# Minibinder variants against 14 kDa phosphohistidine phosphatase

The target was the 14 kDa phosphohistidine phosphatase from Sauria.

Target sequence: MAAALQRVPDVEIDAGGVFKYVLLRVRPRGDAGTGKDVVRGHGWAEYHADIYDRAAAELEPQGLDCECLGGGRISHRSQEKKIHVYGYSVGFGRANHSVTTEKLKAKYPDYEITWADEGY

Starting binder sequence: SEEEAEEAEVKEIDEEYVEYPKLGMEYRKKAGAKESKEIRGLRFIIESLLDKLIASTDPEERKEEVKKIKVFKDLLIEAIKEEIEELKAQ

Predicted complex (target, then binder):
């Protein structure tokens, strides 16, 4: 159970473009502990719920539950090594973009990564 | 300008319009309730209108989208407030 949680990537986002994202808290089923927060963002998603639903479906067979902590949008400009995190999800609310940014910095240590609460 | 005022108005959207969907979700979770079709539909309409606003470069089209977004956000908040009151009564 704990090993499955550790194998969940902290960040899975598209390699480029402007797309919706969600911040998810993942926990082993039945465990009220802290778990970990992960970032998921994809241009194929028409709605923030699409990203959440897919992540939940992938985690379920691993004995993992997830809760959506909010969402927004990510601008990933890979050619310029820039990421901007902003906005909110109508259904899930605004994610804590500073948390998202810290996780992105860990994956992209040579990027300029910024965030803002405004936008949509 | 009128365009700048409209963009400032959208950016100054009360936190109420951002946080109330989250609050509604918390009350539904506590009550074991599903999101109503009305609230789900309003969320999807607003999300689609925001996407249209982002893609639009026509000032008149943008003005109309902002007006629609405000109307639907008000409807969504009212629906969620009613839902919360119903859930509290259980």
């Amino acid at each position: 159970m704990a090993a499955a949680l550790q194998r969940v990537p902290d960040v899975e986002i598209d390699a480029g473009g402007v797309f919706k994202y969600v911040l998810l808290r993942v926990r082993p089923r039945g465990d009220a502990g802290t778990g970990k927060d992960v970032v998921r963002g994809h241009g194929w998603a028409e709605y923030h719920a699409d990203i959440y639903d897919r992540a939940a479906a992938e985690l379920e067979p691993q004995g993992l539950d997830c809760e959506c902590l909010g969402g927004g949008r990510i601008s990933h400009r890979s050619q310029e090594k820039k990421i901007h995190v902003y906005g909110y999800s109508v259904g899930f609310g605004r994610a804590n973009h500073s948390v998202t940014t810290e996780k992105l910095k860990a994956k992209y240590p040579d990027y300029e990564i910024t965030w803002a609460d405004e936008g949509y | 300008s009128e365009e700048e005022a409209e963009e400032a108005e959208v950016k100054e959207i009360d936190e109420e319009y951002v946080e109330y969907p989250k609050l509604g979700m918390e009350y539904r979770k506590k009550a074991g309730a599903k999101e109503s079709k009305e609230i789900r539909g309003l969320r999807f309409i607003i999300e689609s209108l925001l996407d249209k606003l982002i893609a639009s470069t026509d000032p008149e089209e943008r003005k109309e989208e902002v007006k629609k977004i405000k109307v639907f956000k008000d409807l969504l908040i009212e629906a969620i407030k009613e839902e919360i009151e119903e859930l509290k009564a259980q």

All structures and effects on binding described here were computed, and none was measured.

## Helix 2 at the target's Lys20 and Tyr47

The first variant carried E47D, and its predicted effect was negative. In the starting design, Glu47 on binder helix 2 formed a salt bridge with the target's Lys20, lay against Lys20 and Tyr47, and hydrogen-bonded to both the backbone and side chain of His48. With aspartate, the binder could not be placed reliably. Aspartate keeps the charge but is a methylene shorter, which suggested that reach mattered here. The starting sequence remained the working design.

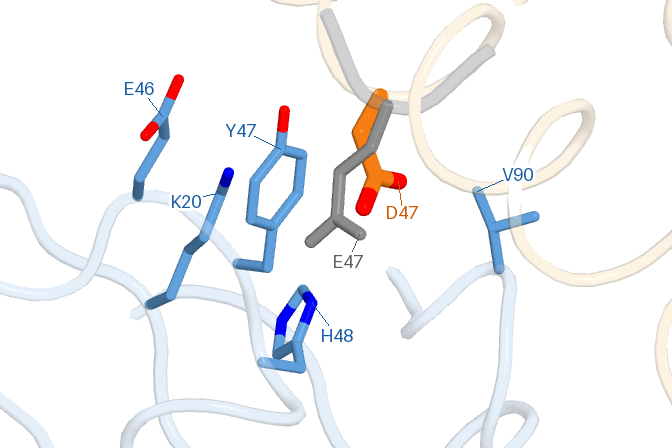
E47D is shown with the variant laid onto the earlier pose, the old side chain in gray, the new one in orange, and the target's Lys20, Tyr47, His48 and nearby residues in blue. Dashes in these pictures mark polar contacts in a single prediction; the text follows the consensus of the predictions, so the two can differ.

F44L, a turn away on the same helix, also had a negative predicted effect. The binder's Phe44 had rested against the target's Tyr47, and the leucine variant gave no dependable model of the complex. Leucine is hydrophobic too, but it probably could not replace the broad contact between aromatic rings.

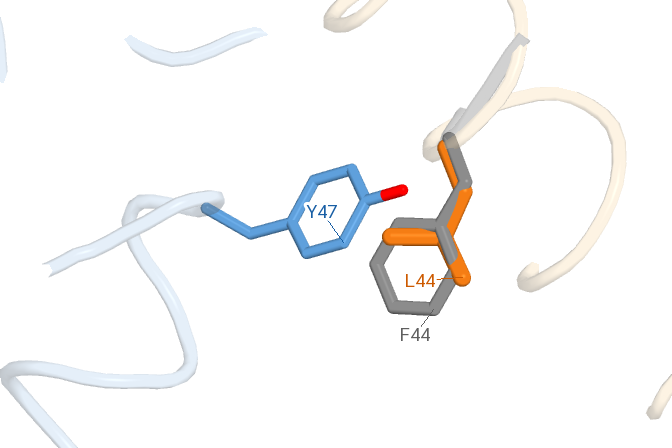
The F44L replacement is shown beside the target's Tyr47.

For D51S the prediction was negative. Asp51 on binder helix 2 had made salt bridges with the target's Lys20 and Arg73, and with serine the binding mode became uncertain. A small neutral hydroxyl was presumably a poor substitute for a carboxylate between these basic side chains.

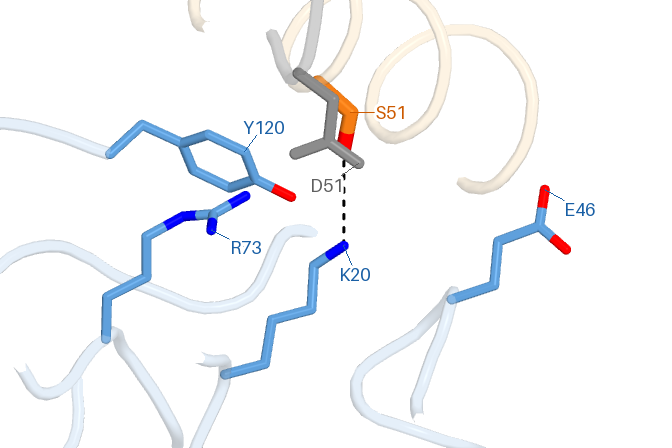
D51S is shown with the target's Lys20, Glu46, Arg73 and Tyr120.

## Around the target's Tyr88, Gly91 and His48

The replacement K73M, on binder helix 3, came out negative in the prediction. Lys73 had hydrogen-bonded to the target's Tyr88. Methionine is similar in length but lacks the amino group, so the loss of that bond may have contributed, although the variant's placement was too doubtful to tell.

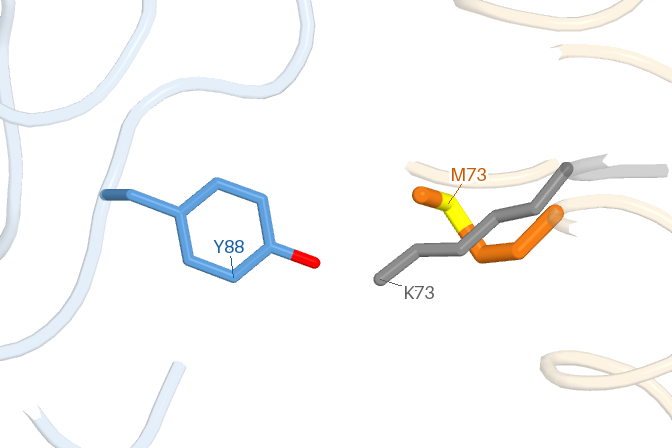
K73M is shown next to the target's Tyr88.

P21V, on binder helix 1, was predicted to be neutral. Pro21 had touched the target's Val90 and Gly91, whereas valine kept only Gly91, and the binder shifted. The backbone of its Lys11 gained a hydrogen bond to the target's Tyr88, while its Ile13 and Val18 came against the target's Tyr88 and Phe92, respectively. In exchange, binder Lys29 lost its salt bridge with target Glu67, and binder Arg43 left Val90 and Gly91. Gains and losses apparently cancelled, and the working design kept its proline.

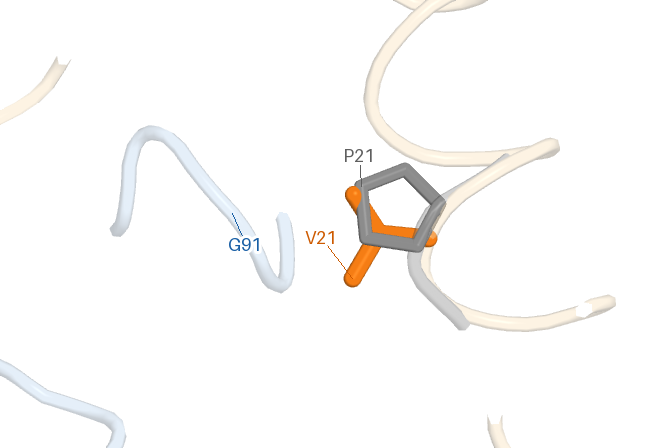
P21V is shown near the target's Gly91, with the old binder laid onto the new pose.

Back on helix 2, E47H had a negative predicted effect. No trustworthy pose emerged once the binder's glutamate, with its links to the target's Lys20, Tyr47 and His48, was gone. Histidine can form hydrogen bonds, but it is bulkier and has no negative charge. Together with E47D, this implied that the site favored both the charge and the length of glutamate.

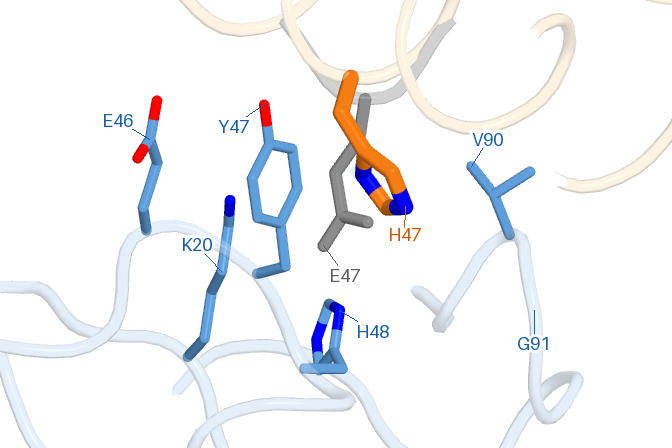
The E47H variant is laid onto the earlier pose among target residues including Lys20, Tyr47 and His48.

## The target's C-terminal Tyr120

The computed effect of R62M was negative. Arg62 on binder helix 3 had only grazed the target's Tyr120, yet with methionine the binder had no well-defined position. So marginal a contact did not explain the result.

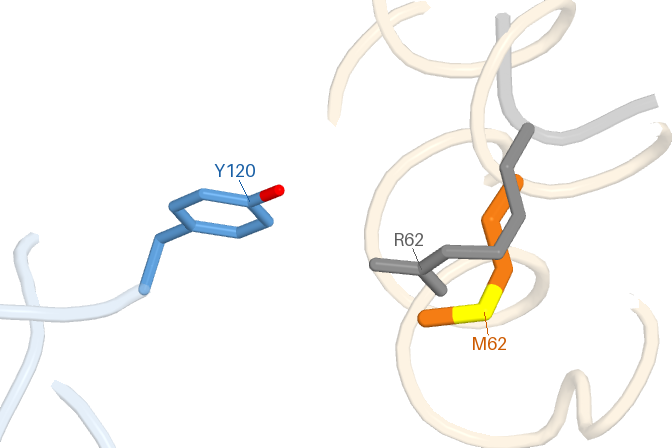
R62M is shown with the target's Tyr120.

L50F, on binder helix 2, likewise gave a negative prediction. Leu50 had packed against the target's Tyr120, and the phenylalanine variant could not be modelled on the target with confidence. An aromatic ring can pair well with tyrosine, but here it may have been too large or rigid for the space.

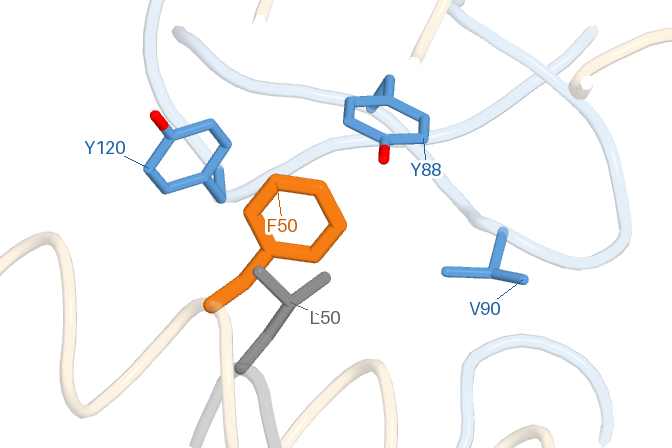
L50F is shown among the target's Tyr88, Val90 and Tyr120.

With L50Y, the predicted effect was again negative. In place of leucine's defined contact with the target's Tyr120 there was only an uncertain pose. Adding a hydroxyl did not rescue the ring, consistent with a position suited to a compact aliphatic side chain. The working design was still the starting sequence.

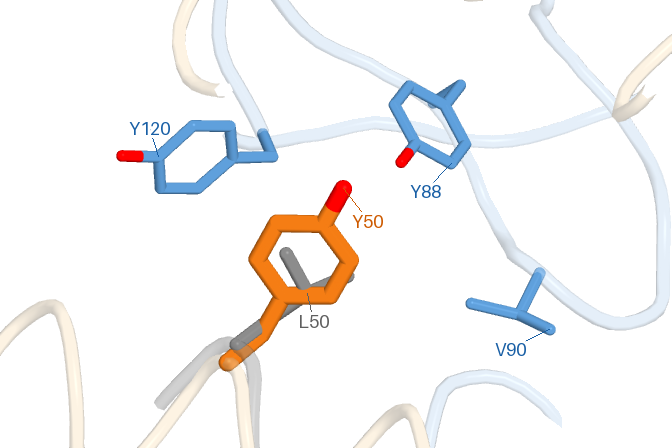
The L50Y variant is laid onto the earlier pose beside the target's Tyr88, Val90 and Tyr120.

## The target's loop from Tyr88 to Arg94

E15Q made essentially no difference to predicted binding and was not kept. Glu15 on binder helix 1 had just brushed the target's Arg94, and glutamine found no consistent partner. Elsewhere, binder Glu47 lost its hydrogen bond to the side chain of target His48. Neither contact seemed decisive in this setting.

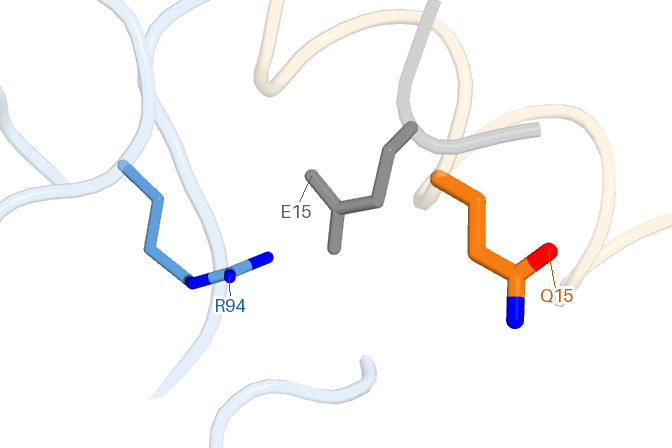
E15Q is shown near the target's Arg94.

Y17I had a strongly positive predicted effect. Tyr17 on binder helix 1 had made no persistent contact with the target, whereas isoleucine settled against the target's Tyr88 and Val90. The shorter, branched side chain probably fitted this nonpolar patch in a way that the long phenol could not. Binder Lys73 lost its hydrogen bond to Tyr88, so that bond appeared dispensable here, despite the K73M result. This variant became the working design.

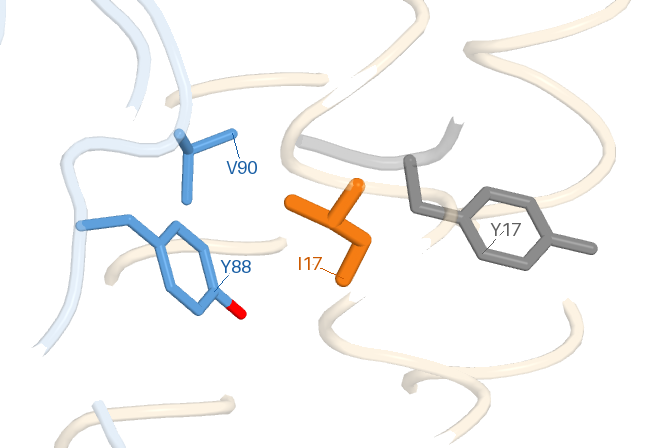
Y17I is shown with the target's Tyr88 and Val90.

Adding R43K on binder helix 2 was positive in the prediction. Arg43 had lain against the target's Val90 and Gly91, and lysine retained the Val90 contact. Further along the helix, Asp51 gained a hydrogen bond and packing with the target's Tyr120. Meanwhile the binder lost the salt bridge from its Lys29 to Glu67, the packing of its Glu47 against Lys20, and a hydrogen bond from its Ser48 to Tyr47. The slimmer lysine may have let the helix seat better near Tyr120, though such a mixed exchange gave no clear explanation. The working design now carried Y17I and R43K.

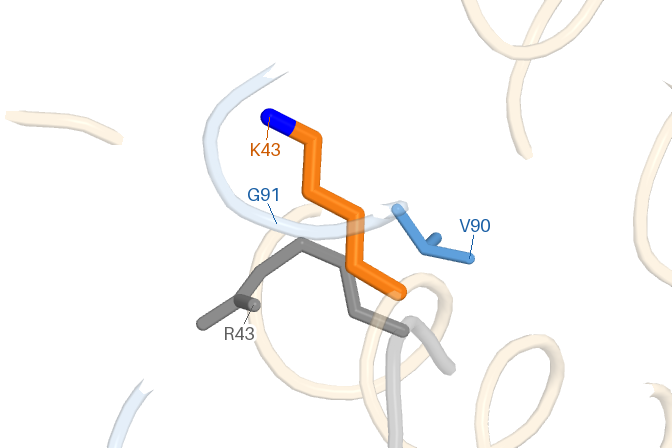
R43K is shown beside the target's Val90 and Gly91.

The prediction for D14E was negative, so aspartate stayed. In the working design, Asp14 on helix 1 hydrogen-bonded to and packed against the target's Tyr88. Glutamate did both as well, but binder Ile17 lost touch with the target's Val90. The extra methylene may therefore have preserved the local contacts at the expense of the packing a turn away.

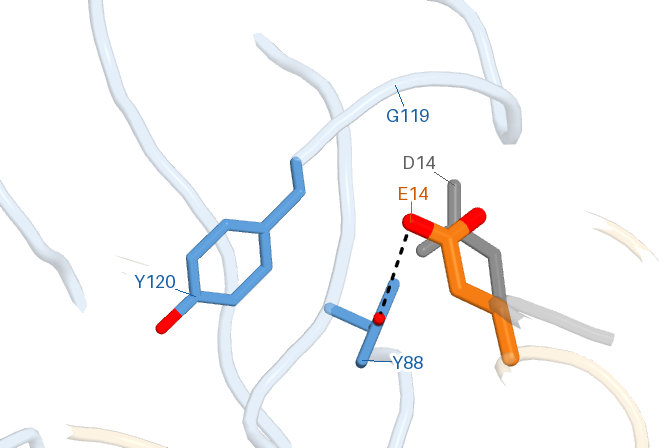
D14E is shown with the target's Tyr88, Gly119 and Tyr120.

## Packing at the target's Tyr120 and Phe92

L50P produced a strongly negative predicted effect and was set aside. Leucine had supplied a nonpolar surface for the target's Tyr120, and the proline variant had no credible bound arrangement. Like the aromatic replacements, proline probably fitted that contact poorly. It also lacks a backbone amide hydrogen and may have distorted binder helix 2 right beside Glu47 and Asp51.

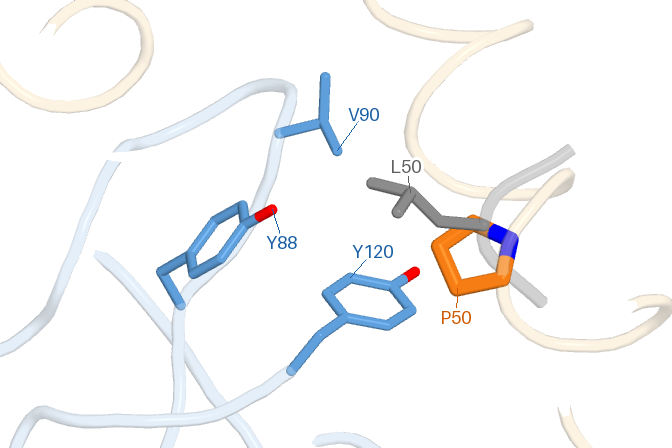
The L50P variant is laid onto the earlier pose with the target's Tyr88, Val90 and Tyr120.

P21V was tried again, now alongside Ile17 and Lys43, and its predicted effect was positive. In this working design Pro21 had no stable target contact, while valine reached the target's Phe92. Binder Met25 also came against Phe92, and the binder's Glu15 and Lys29 gained salt bridges with the target's Arg94 and Glu67, respectively. Valine restores a backbone amide hydrogen, which may have helped helix 1 lie along the target loop. The same replacement had been neutral earlier, when it cost existing contacts, so its value seemed to depend on the surrounding sequence. This time it was carried forward.

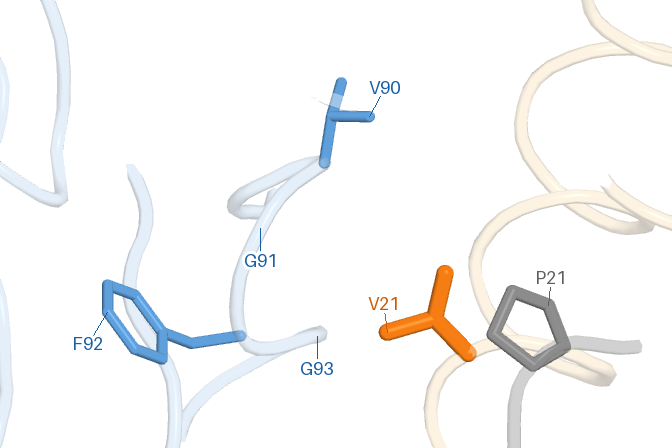
P21V is shown along the target's Val90, Gly91, Phe92 and Gly93.

I54L was neutral in the prediction. Ile54 on binder helix 2 had packed against the target's Tyr120, while leucine only skimmed Tyr120 and Arg73. The lighter contact had little apparent cost, suggesting some tolerance at this end of the helix. The working design kept isoleucine.

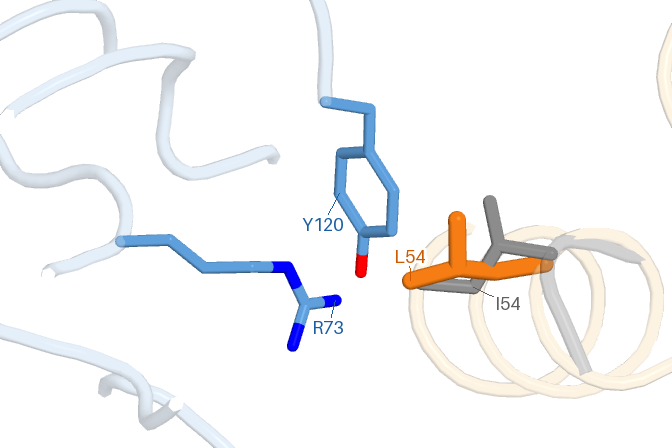
I54L is shown near the target's Arg73 and Tyr120.

## The interface as a whole

The best design combined Y17I, P21V and R43K. Relative to the start, their joint predicted effect was strongly positive, and the interface was modelled with confidence.

Final binder sequence: SEEEAEEAEVKEIDEEIVEYVKLGMEYRKKAGAKESKEIRGLKFIIESLLDKLIASTDPEERKEEVKKIKVFKDLLIEAIKEEIEELKAQ

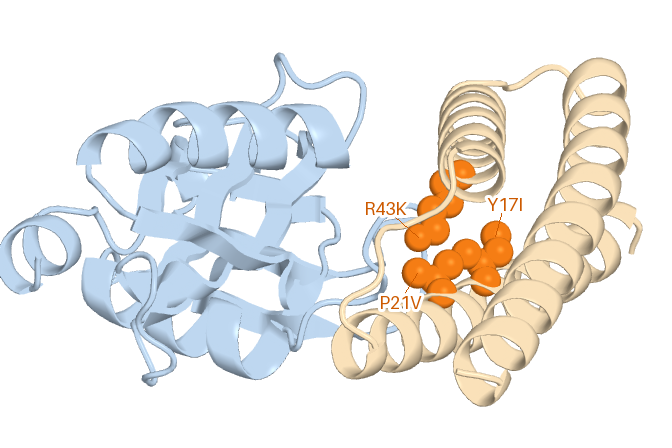
The whole final complex is shown with the target in pale blue, the binder in pale orange, and the side chains changed by Y17I, P21V and R43K as orange spheres.

On binder helix 2, the predictions favored acidic side chains facing the target's basic residues: glutamate at 47 to reach Lys20 and His48, and aspartate at 51 to bridge Lys20 and Arg73. Around them, they favored an aromatic ring at 44 against the target's Tyr47 and Ala49, and leucine at 50 against Tyr120, with either isoleucine or leucine at 54. Lysine was preferred to arginine at 43, where in the final model it hydrogen-bonded to the backbone of the target's Gly91.

On binder helix 1, they favored compact, branched hydrophobic residues along the target loop, with Ile17 on Tyr88 and Val90 and, once Ile17 and Lys43 were present, Val21 on Phe92. The binder's Val18 and Met25 extended that surface, its short Asp14 hydrogen-bonded to Tyr88, and its Lys11, Glu15 and Lys29 paired with the target's Glu118, Arg94 and Glu67, respectively.

The predictions disfavored shortening the binder's acid at 47, lengthening the one at 14, removing the charge at 47 or 51, and trading the ring at 44 for leucine. Methionine at 62 or 73 was also unfavorable in the starting design, for less clear reasons. At position 50, they argued against aromatic rings and most strongly against proline.